# Recognition of a YprB Ribonuclease H-like Domain by an Antibody Fv

The surface covered by this antibody consists of several helices and an adjoining loop, where charged side chains mingle with small nonpolar patches and exposed backbone. It belongs to a YprB ribonuclease H-like domain-containing protein from the Parcubacteria group.

Target: MPNGMRKIVFDIETKNFLSEVEKIDLALVAIHDSLTDSYSSYLEEDLAKLWPILERADMLIGFNSDHFDIPILNKYYPGDLTKIKSLDILKEIKDSYGRRMRLRRAT

Starting Fv: VH: QVQLQESGPGLVKPSETLSLTCTVSGYSDISSYKWNWIRQPFGKGLEWMGYINSYGLTSFNPSLKNRVTISRDTSKNQFSLKLSSVTAADTAVYYCARVTFGGYFDYWGQGTTVTVSS VL: DIQMTQSPSSLSASVGDRVTITCRASQDIYNVLNWYQQKPGKAPKLLIYYADELQSGVPSRFSGSGSGTDYTFTISSLQPEDIATYFCQQRRFISLTFGGGTKLEIK

Residues are numbered sequentially along each chain, not by an antibody scheme. All structures and effects are computed rather than measured, each outcome reflecting how a predicted interface scores. Every mutant is built on the baseline, the best design so far, and compared with it.

## 1. Heavy-chain Gly102→Pro

With Gly102→Pro in CDR-H3, predicted affinity rises, and the mutant becomes the baseline. Glycine only grazes target Glu55 and Tyr77, whereas proline rests against Glu55 and may also stiffen the loop. Heavy-chain Lys34 gains contacts with target Asn74 and Asp80, although heavy-chain Ser32 loses a hydrogen bond to target Lys83.

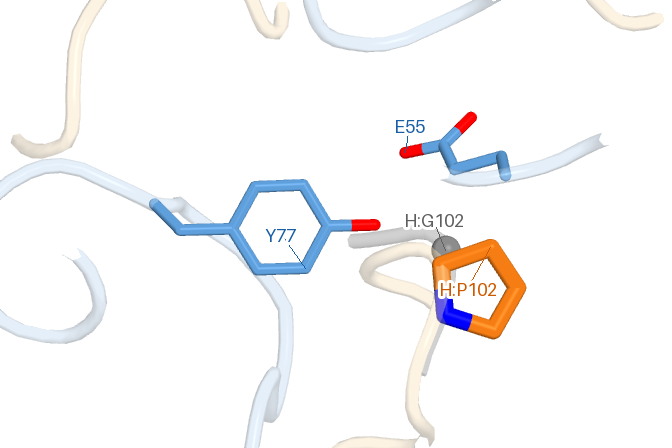
Heavy-chain Gly102→Pro beside target Glu55 and Tyr77, with the old residue gray, the new orange and the target blue. Only one of the repeated predictions is pictured each time, with dashes for its possible hydrogen bonds; some don't hold up in repeat predictions, and the text doesn't count them.

## 2. Heavy-chain Val99→Leu and light-chain Leu96→Trp

Combining Val99→Leu in CDR-H3 with Leu96→Trp in CDR-L3 gives a mutant that scores far below the baseline. The original residues lie against target Gly79 and Pro78, respectively. Larger side chains may crowd this loop, but no reliable binding pose emerges to show it.

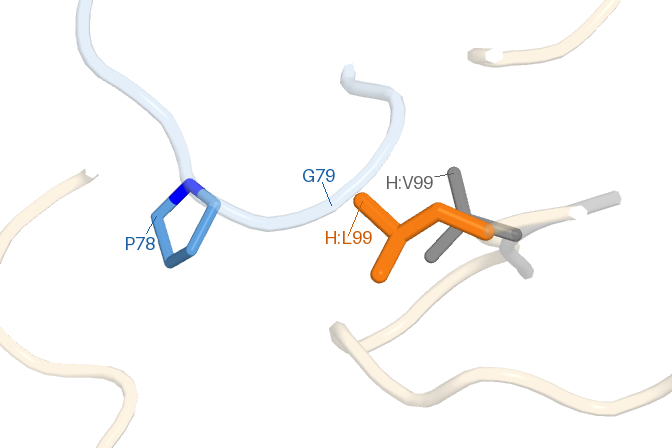
Heavy-chain Val99→Leu near target Pro78 and Gly79.

## 3. Heavy-chain Pro102→Tyr and light-chain Tyr50→Val

When Pro102→Tyr in CDR-H3 accompanies Tyr50→Val in CDR-L2, predicted affinity falls sharply. In the baseline, Pro102 meets target Glu55, while Tyr50 hydrogen-bonds to that glutamate and covers target Pro52 and Arg56. Valine cannot supply the bond, and tyrosine may be too large at position 102. The modelled complex is uncertain, and either mutation could be responsible.

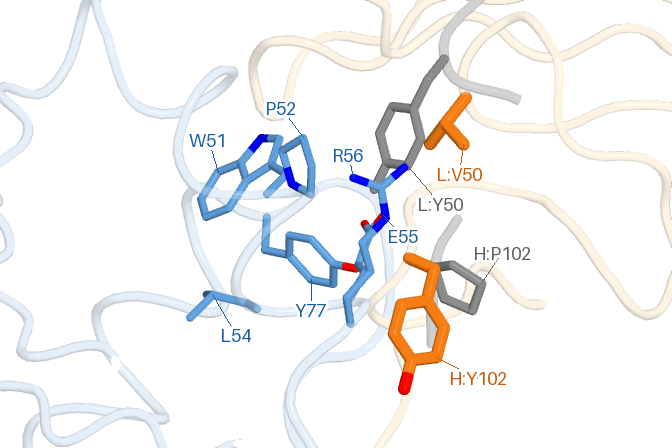
Heavy-chain Pro102→Tyr and light-chain Tyr50→Val, overlaid on the baseline pose near target Pro52, Glu55 and Arg56.

## 4. Heavy-chain Leu57→Ile and Phe101→Pro

The mutant carrying Leu57→Ile in CDR-H2 and Phe101→Pro in CDR-H3 scores far below the baseline and cannot be placed with confidence. Leu57 originally touches target Glu22 and Lys75. Phe101 nestles among target Glu55, Tyr77, Leu81, Lys83 and Ile84, its backbone bonding to Tyr77 and Asp80. Proline lacks both the aromatic ring and the amide hydrogen, making it the likelier cause, though this pair cannot establish that.

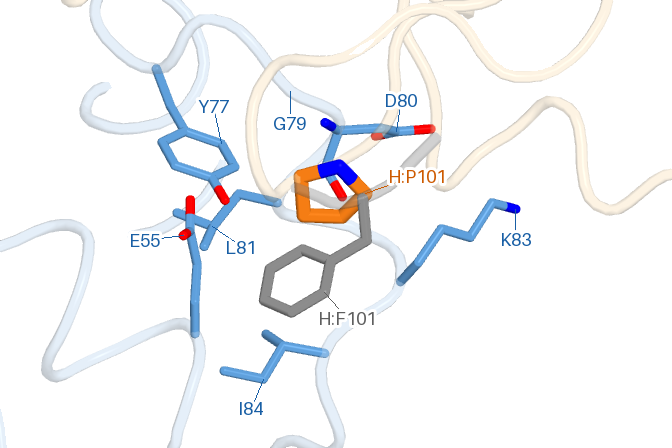
Heavy-chain Phe101→Pro, overlaid on the baseline pose among target Glu55, Tyr77, Asp80, Lys83 and Ile84.

## 5. Light-chain Phe93→Asn

Phe93→Asn in CDR-L3 leaves predicted affinity about the same and is not retained. Both side chains merely brush target Pro78, suggesting that the ring contributes little. Light-chain Tyr50 loses its packing against target Pro52 and Arg56 without evident cost.

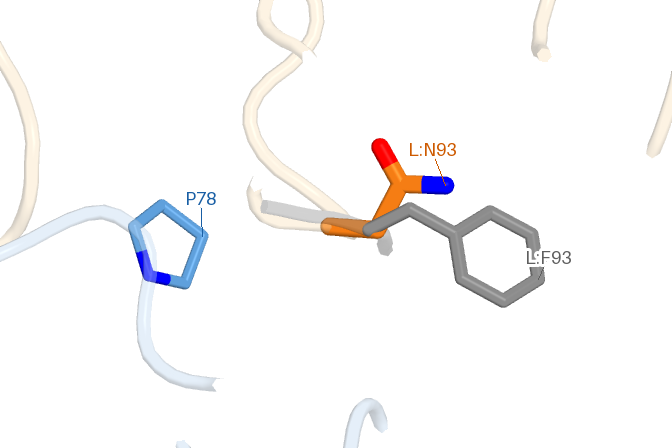
Light-chain Phe93→Asn beside target Pro78.

## 6. Light-chain Val32→Tyr

After Val32→Tyr in CDR-L1, predicted affinity falls. Valine contacts target Ala48, and tyrosine extends this to Trp51 and Pro52. However, heavy-chain Lys34, Val99 and Phe101 lose contacts with target Asn74, Gly79 and Leu81, respectively. The bulky ring may gain its local packing by shifting the heavy chain's grip.

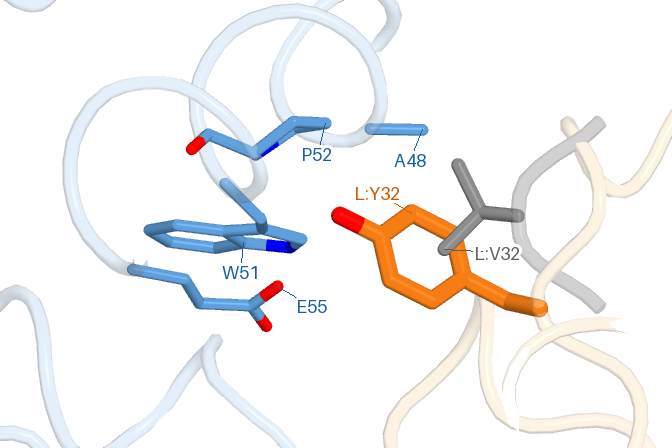
Light-chain Val32→Tyr with target Ala48, Trp51 and Pro52.

## 7. Heavy-chain Tyr33→Asp and light-chain Arg92→Trp

Together, Tyr33→Asp in CDR-H1 and Arg92→Trp in CDR-L3 score far below the baseline. Tyr33 originally leans on target Lys83, and Arg92 on target Ala48. Lost aromatic packing or an ill-fitting indole could be the cause, but the mutant's geometry is unreliable and the two effects cannot be separated.

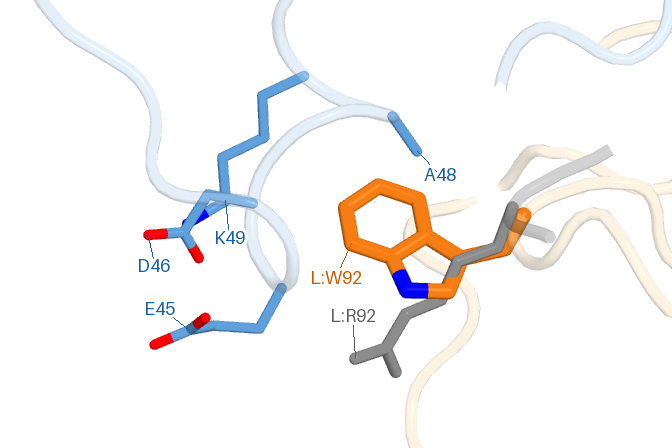
Light-chain Arg92→Trp near target Glu45, Asp46, Ala48 and Lys49.

## 8. Heavy-chain Ser32→Glu

The CDR-H1 mutant Ser32→Glu scores level with the baseline, which stands. A backbone hydrogen bond to target Lys83 gives way to packing and a salt bridge with the same lysine. Meanwhile, heavy-chain Tyr33 gains a backbone bond to target Asp80 and heavy-chain Phe101 loses one. The new charge pair may only repay the cost of shedding water.

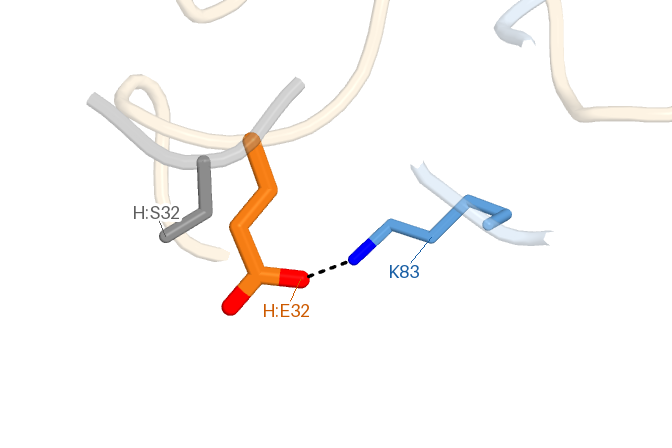
Heavy-chain Ser32→Glu beside target Lys83.

## 9. Heavy-chain Tyr51→Thr

Tyr51→Thr in CDR-H2 makes little difference to predicted affinity and is set aside. Tyrosine skims target Asn74 and Lys75, while threonine makes no persistent contact. Changes elsewhere may cancel: light-chain Arg92 gains a backbone bond to target Trp51 as heavy-chain Lys34 and Leu57 lose contacts.

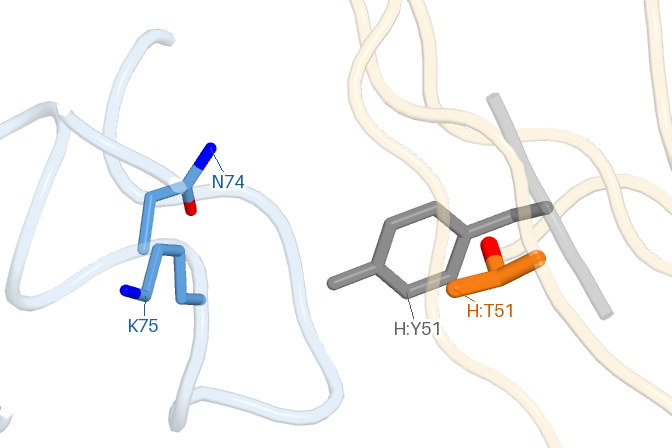
Heavy-chain Tyr51→Thr near target Asn74 and Lys75.

## 10. Heavy-chain Thr100→Ser and light-chain Arg92→Ile

With Thr100→Ser in CDR-H3 and Arg92→Ile in CDR-L3, predicted affinity holds steady, and neither is kept. Isoleucine extends packing from target Ala48 to Trp51 and Pro52. Serine, however, lacks threonine's backbone bond to target Asp80, and heavy-chain Phe101 releases target Tyr77. Gains and losses plausibly balance.

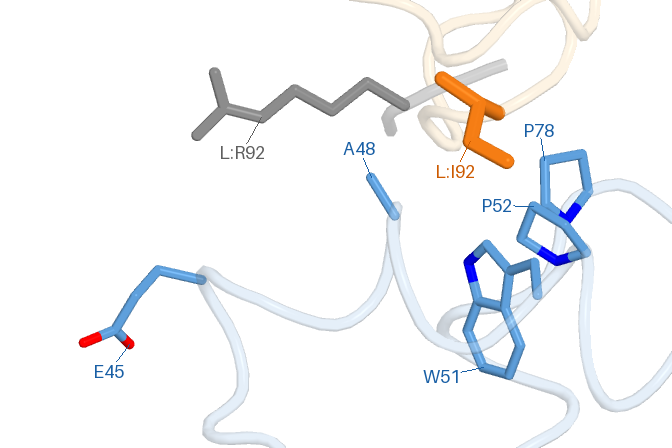
Light-chain Arg92→Ile with target Ala48, Trp51 and Pro52.

## 11. Heavy-chain Gly103→Ile and light-chain Arg92→Thr

Pairing Gly103→Ile in CDR-H3 with Arg92→Thr in CDR-L3 makes predicted affinity fall steeply, leaving no dependable pose. In the baseline, Gly103 lies just within reach of target Pro78 and Gly79, and Arg92 contacts target Ala48. A branched side chain may not fit where glycine sits, although neither mutation is tested alone.

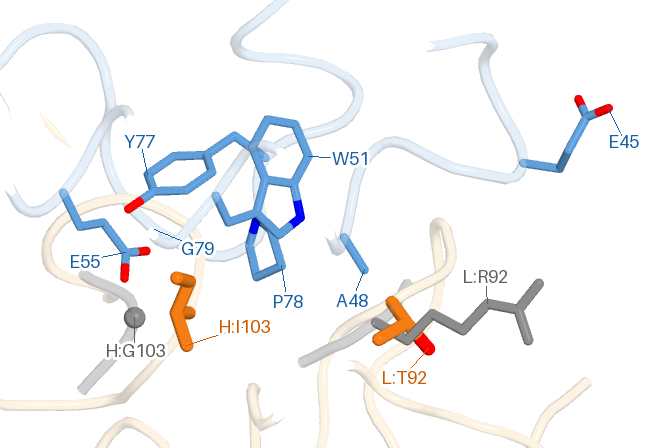
Heavy-chain Gly103→Ile and light-chain Arg92→Thr, overlaid on the baseline pose near target Ala48, Pro78 and Gly79.

## 12. Heavy-chain Val99→Leu

On its own, Val99→Leu scores below the baseline. Valine sits against target Gly79, whereas the leucine mutant's placement is uncertain, consistent with limited room at the target backbone. The drop is smaller than in mutant 2, suggesting that light-chain Leu96→Trp adds a penalty there.

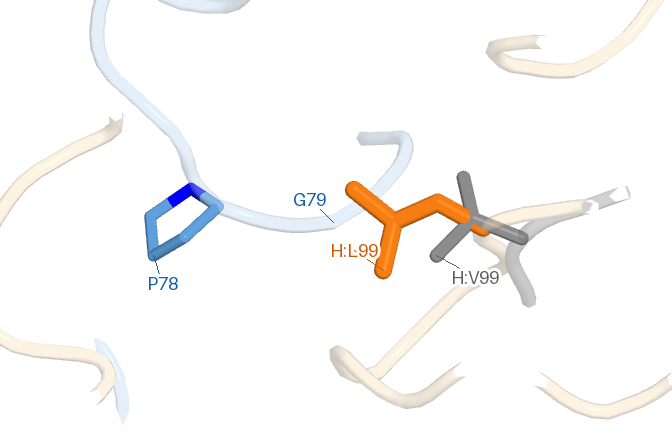
Heavy-chain Val99→Leu beside target Pro78 and Gly79.

## 13. Light-chain Ile94→Ala

Ile94→Ala in CDR-L3 scores above the baseline and is carried forward. Isoleucine spans target Tyr76, Tyr77 and Pro78. Alanine keeps only the Tyr76 contact, but light-chain Arg92 gains a backbone hydrogen bond to target Trp51. Less bulk may let CDR-L3 settle more comfortably.

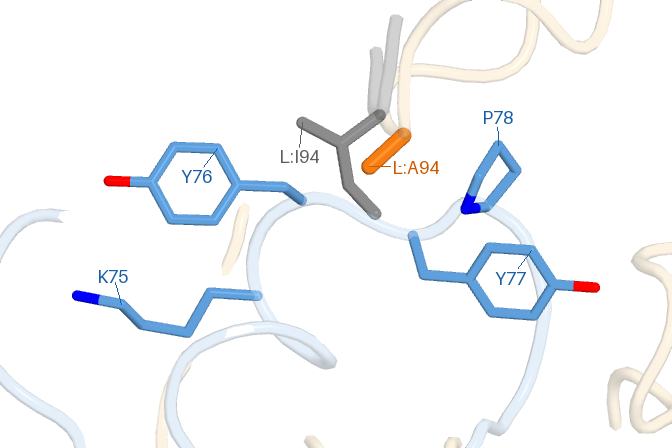
Light-chain Ile94→Ala with target Tyr76, Tyr77 and Pro78.

## 14. Heavy-chain Leu57→Ile

With Leu57→Ile alone, predicted affinity rises, setting a new baseline. Here leucine contacts only target Lys75, while isoleucine also reaches Val21 and Glu22. Branching nearer the backbone seems to suit this patch. Although the baseline differs, the result further implicates heavy-chain Phe101→Pro in mutant 4.

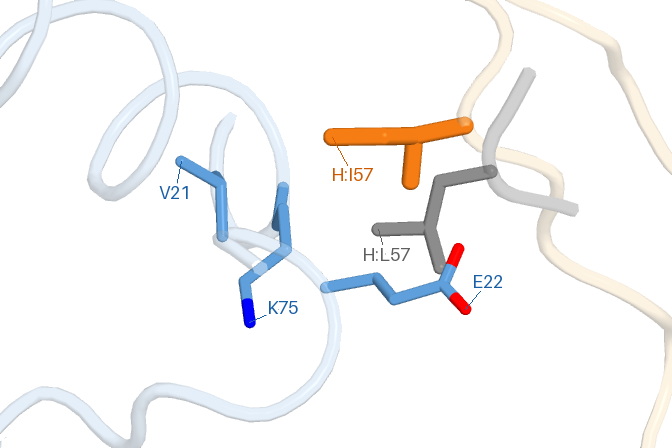
Heavy-chain Leu57→Ile near target Val21, Glu22 and Lys75.

## 15. Heavy-chain Tyr33→Ser

Tyr33→Ser in CDR-H1 scores on a par with the baseline and is not adopted. Packing against target Lys83 becomes a hydrogen bond, and heavy-chain Ser32 and Lys34 gain backbone bonds to target Lys83 and Asp80, respectively. These polar contacts apparently compensate for the ring.

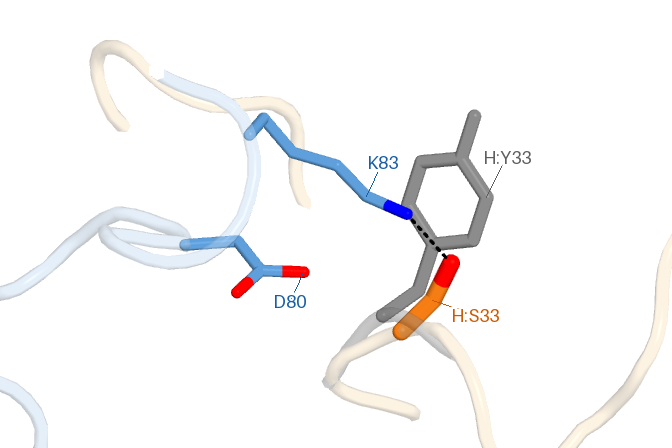
Heavy-chain Tyr33→Ser beside target Asp80 and Lys83.

## 16. Light-chain Val32→Leu and Phe93→Asn

When Val32→Leu in CDR-L1 joins Phe93→Asn in CDR-L3, predicted affinity rises, and both are kept. Leucine packs against target Ala48, which valine scarcely reaches in this baseline, while Asn93 remains peripheral. The gain comes despite losses that include the salt bridge between light-chain Glu53 and target Arg56. Since Phe93→Asn is neutral on an earlier baseline, leucine is the likelier contributor, perhaps by adding reach without tyrosine's bulk.

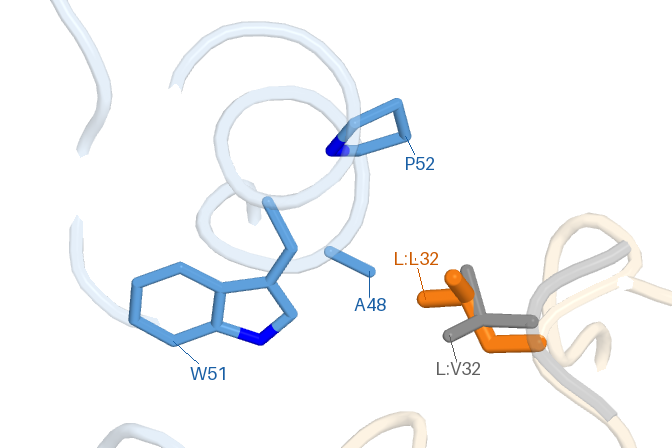
Light-chain Val32→Leu with target Ala48, Trp51 and Pro52.

## What the target asks of a binder

Mutant 16 is the best design, scoring far above the start with a confidently predicted interface. It carries heavy-chain Leu57→Ile and Gly102→Pro, and light-chain Val32→Leu, Phe93→Asn and Ile94→Ala.

Final Fv: VH: QVQLQESGPGLVKPSETLSLTCTVSGYSDISSYKWNWIRQPFGKGLEWMGYINSYGITSFNPSLKNRVTISRDTSKNQFSLKLSSVTAADTAVYYCARVTFPGYFDYWGQGTTVTVSS VL: DIQMTQSPSSLSASVGDRVTITCRASQDIYNLLNWYQQKPGKAPKLLIYYADELQSGVPSRFSGSGSGTDYTFTISSLQPEDIATYFCQQRRNASLTFGGGTKLEIK

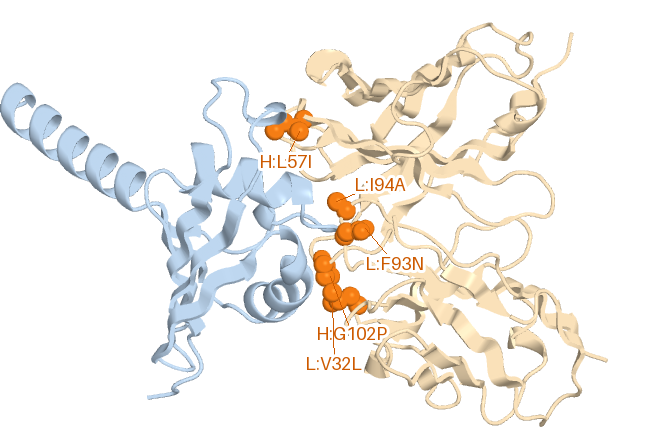
The final complex, with the target pale blue, the binder pale orange and mutated side chains as orange spheres.

The predictions favor a binder that grips the target's loop and its helical Glu55. Heavy-chain Lys34 hydrogen-bonds to the backbone of target Asn74, Tyr77 and Gly79, while aromatic heavy-chain Phe101 lies among target Glu55, Lys83 and Ile84. Glu55 also receives packing from heavy-chain Pro102, a hydrogen bond from light-chain Tyr50 and a salt bridge from light-chain Arg91. Lys34 and Arg91 are never mutated, so their importance is inferred from contacts alone.

Around this core, the predictions favor aliphatic side chains of well-matched size: isoleucine at heavy-chain 57, valine at heavy-chain 99, alanine at light-chain 94 and probably leucine at light-chain 32. New polar contacts with target Lys83 bring no clear benefit. Leucine at heavy-chain 99 and tyrosine at light-chain 32 are disfavored. Paired mutations warn, less conclusively, against replacing heavy-chain Phe101 or light-chain Tyr50, and against adding bulk at heavy-chain Pro102, heavy-chain Gly103 or light-chain Leu96.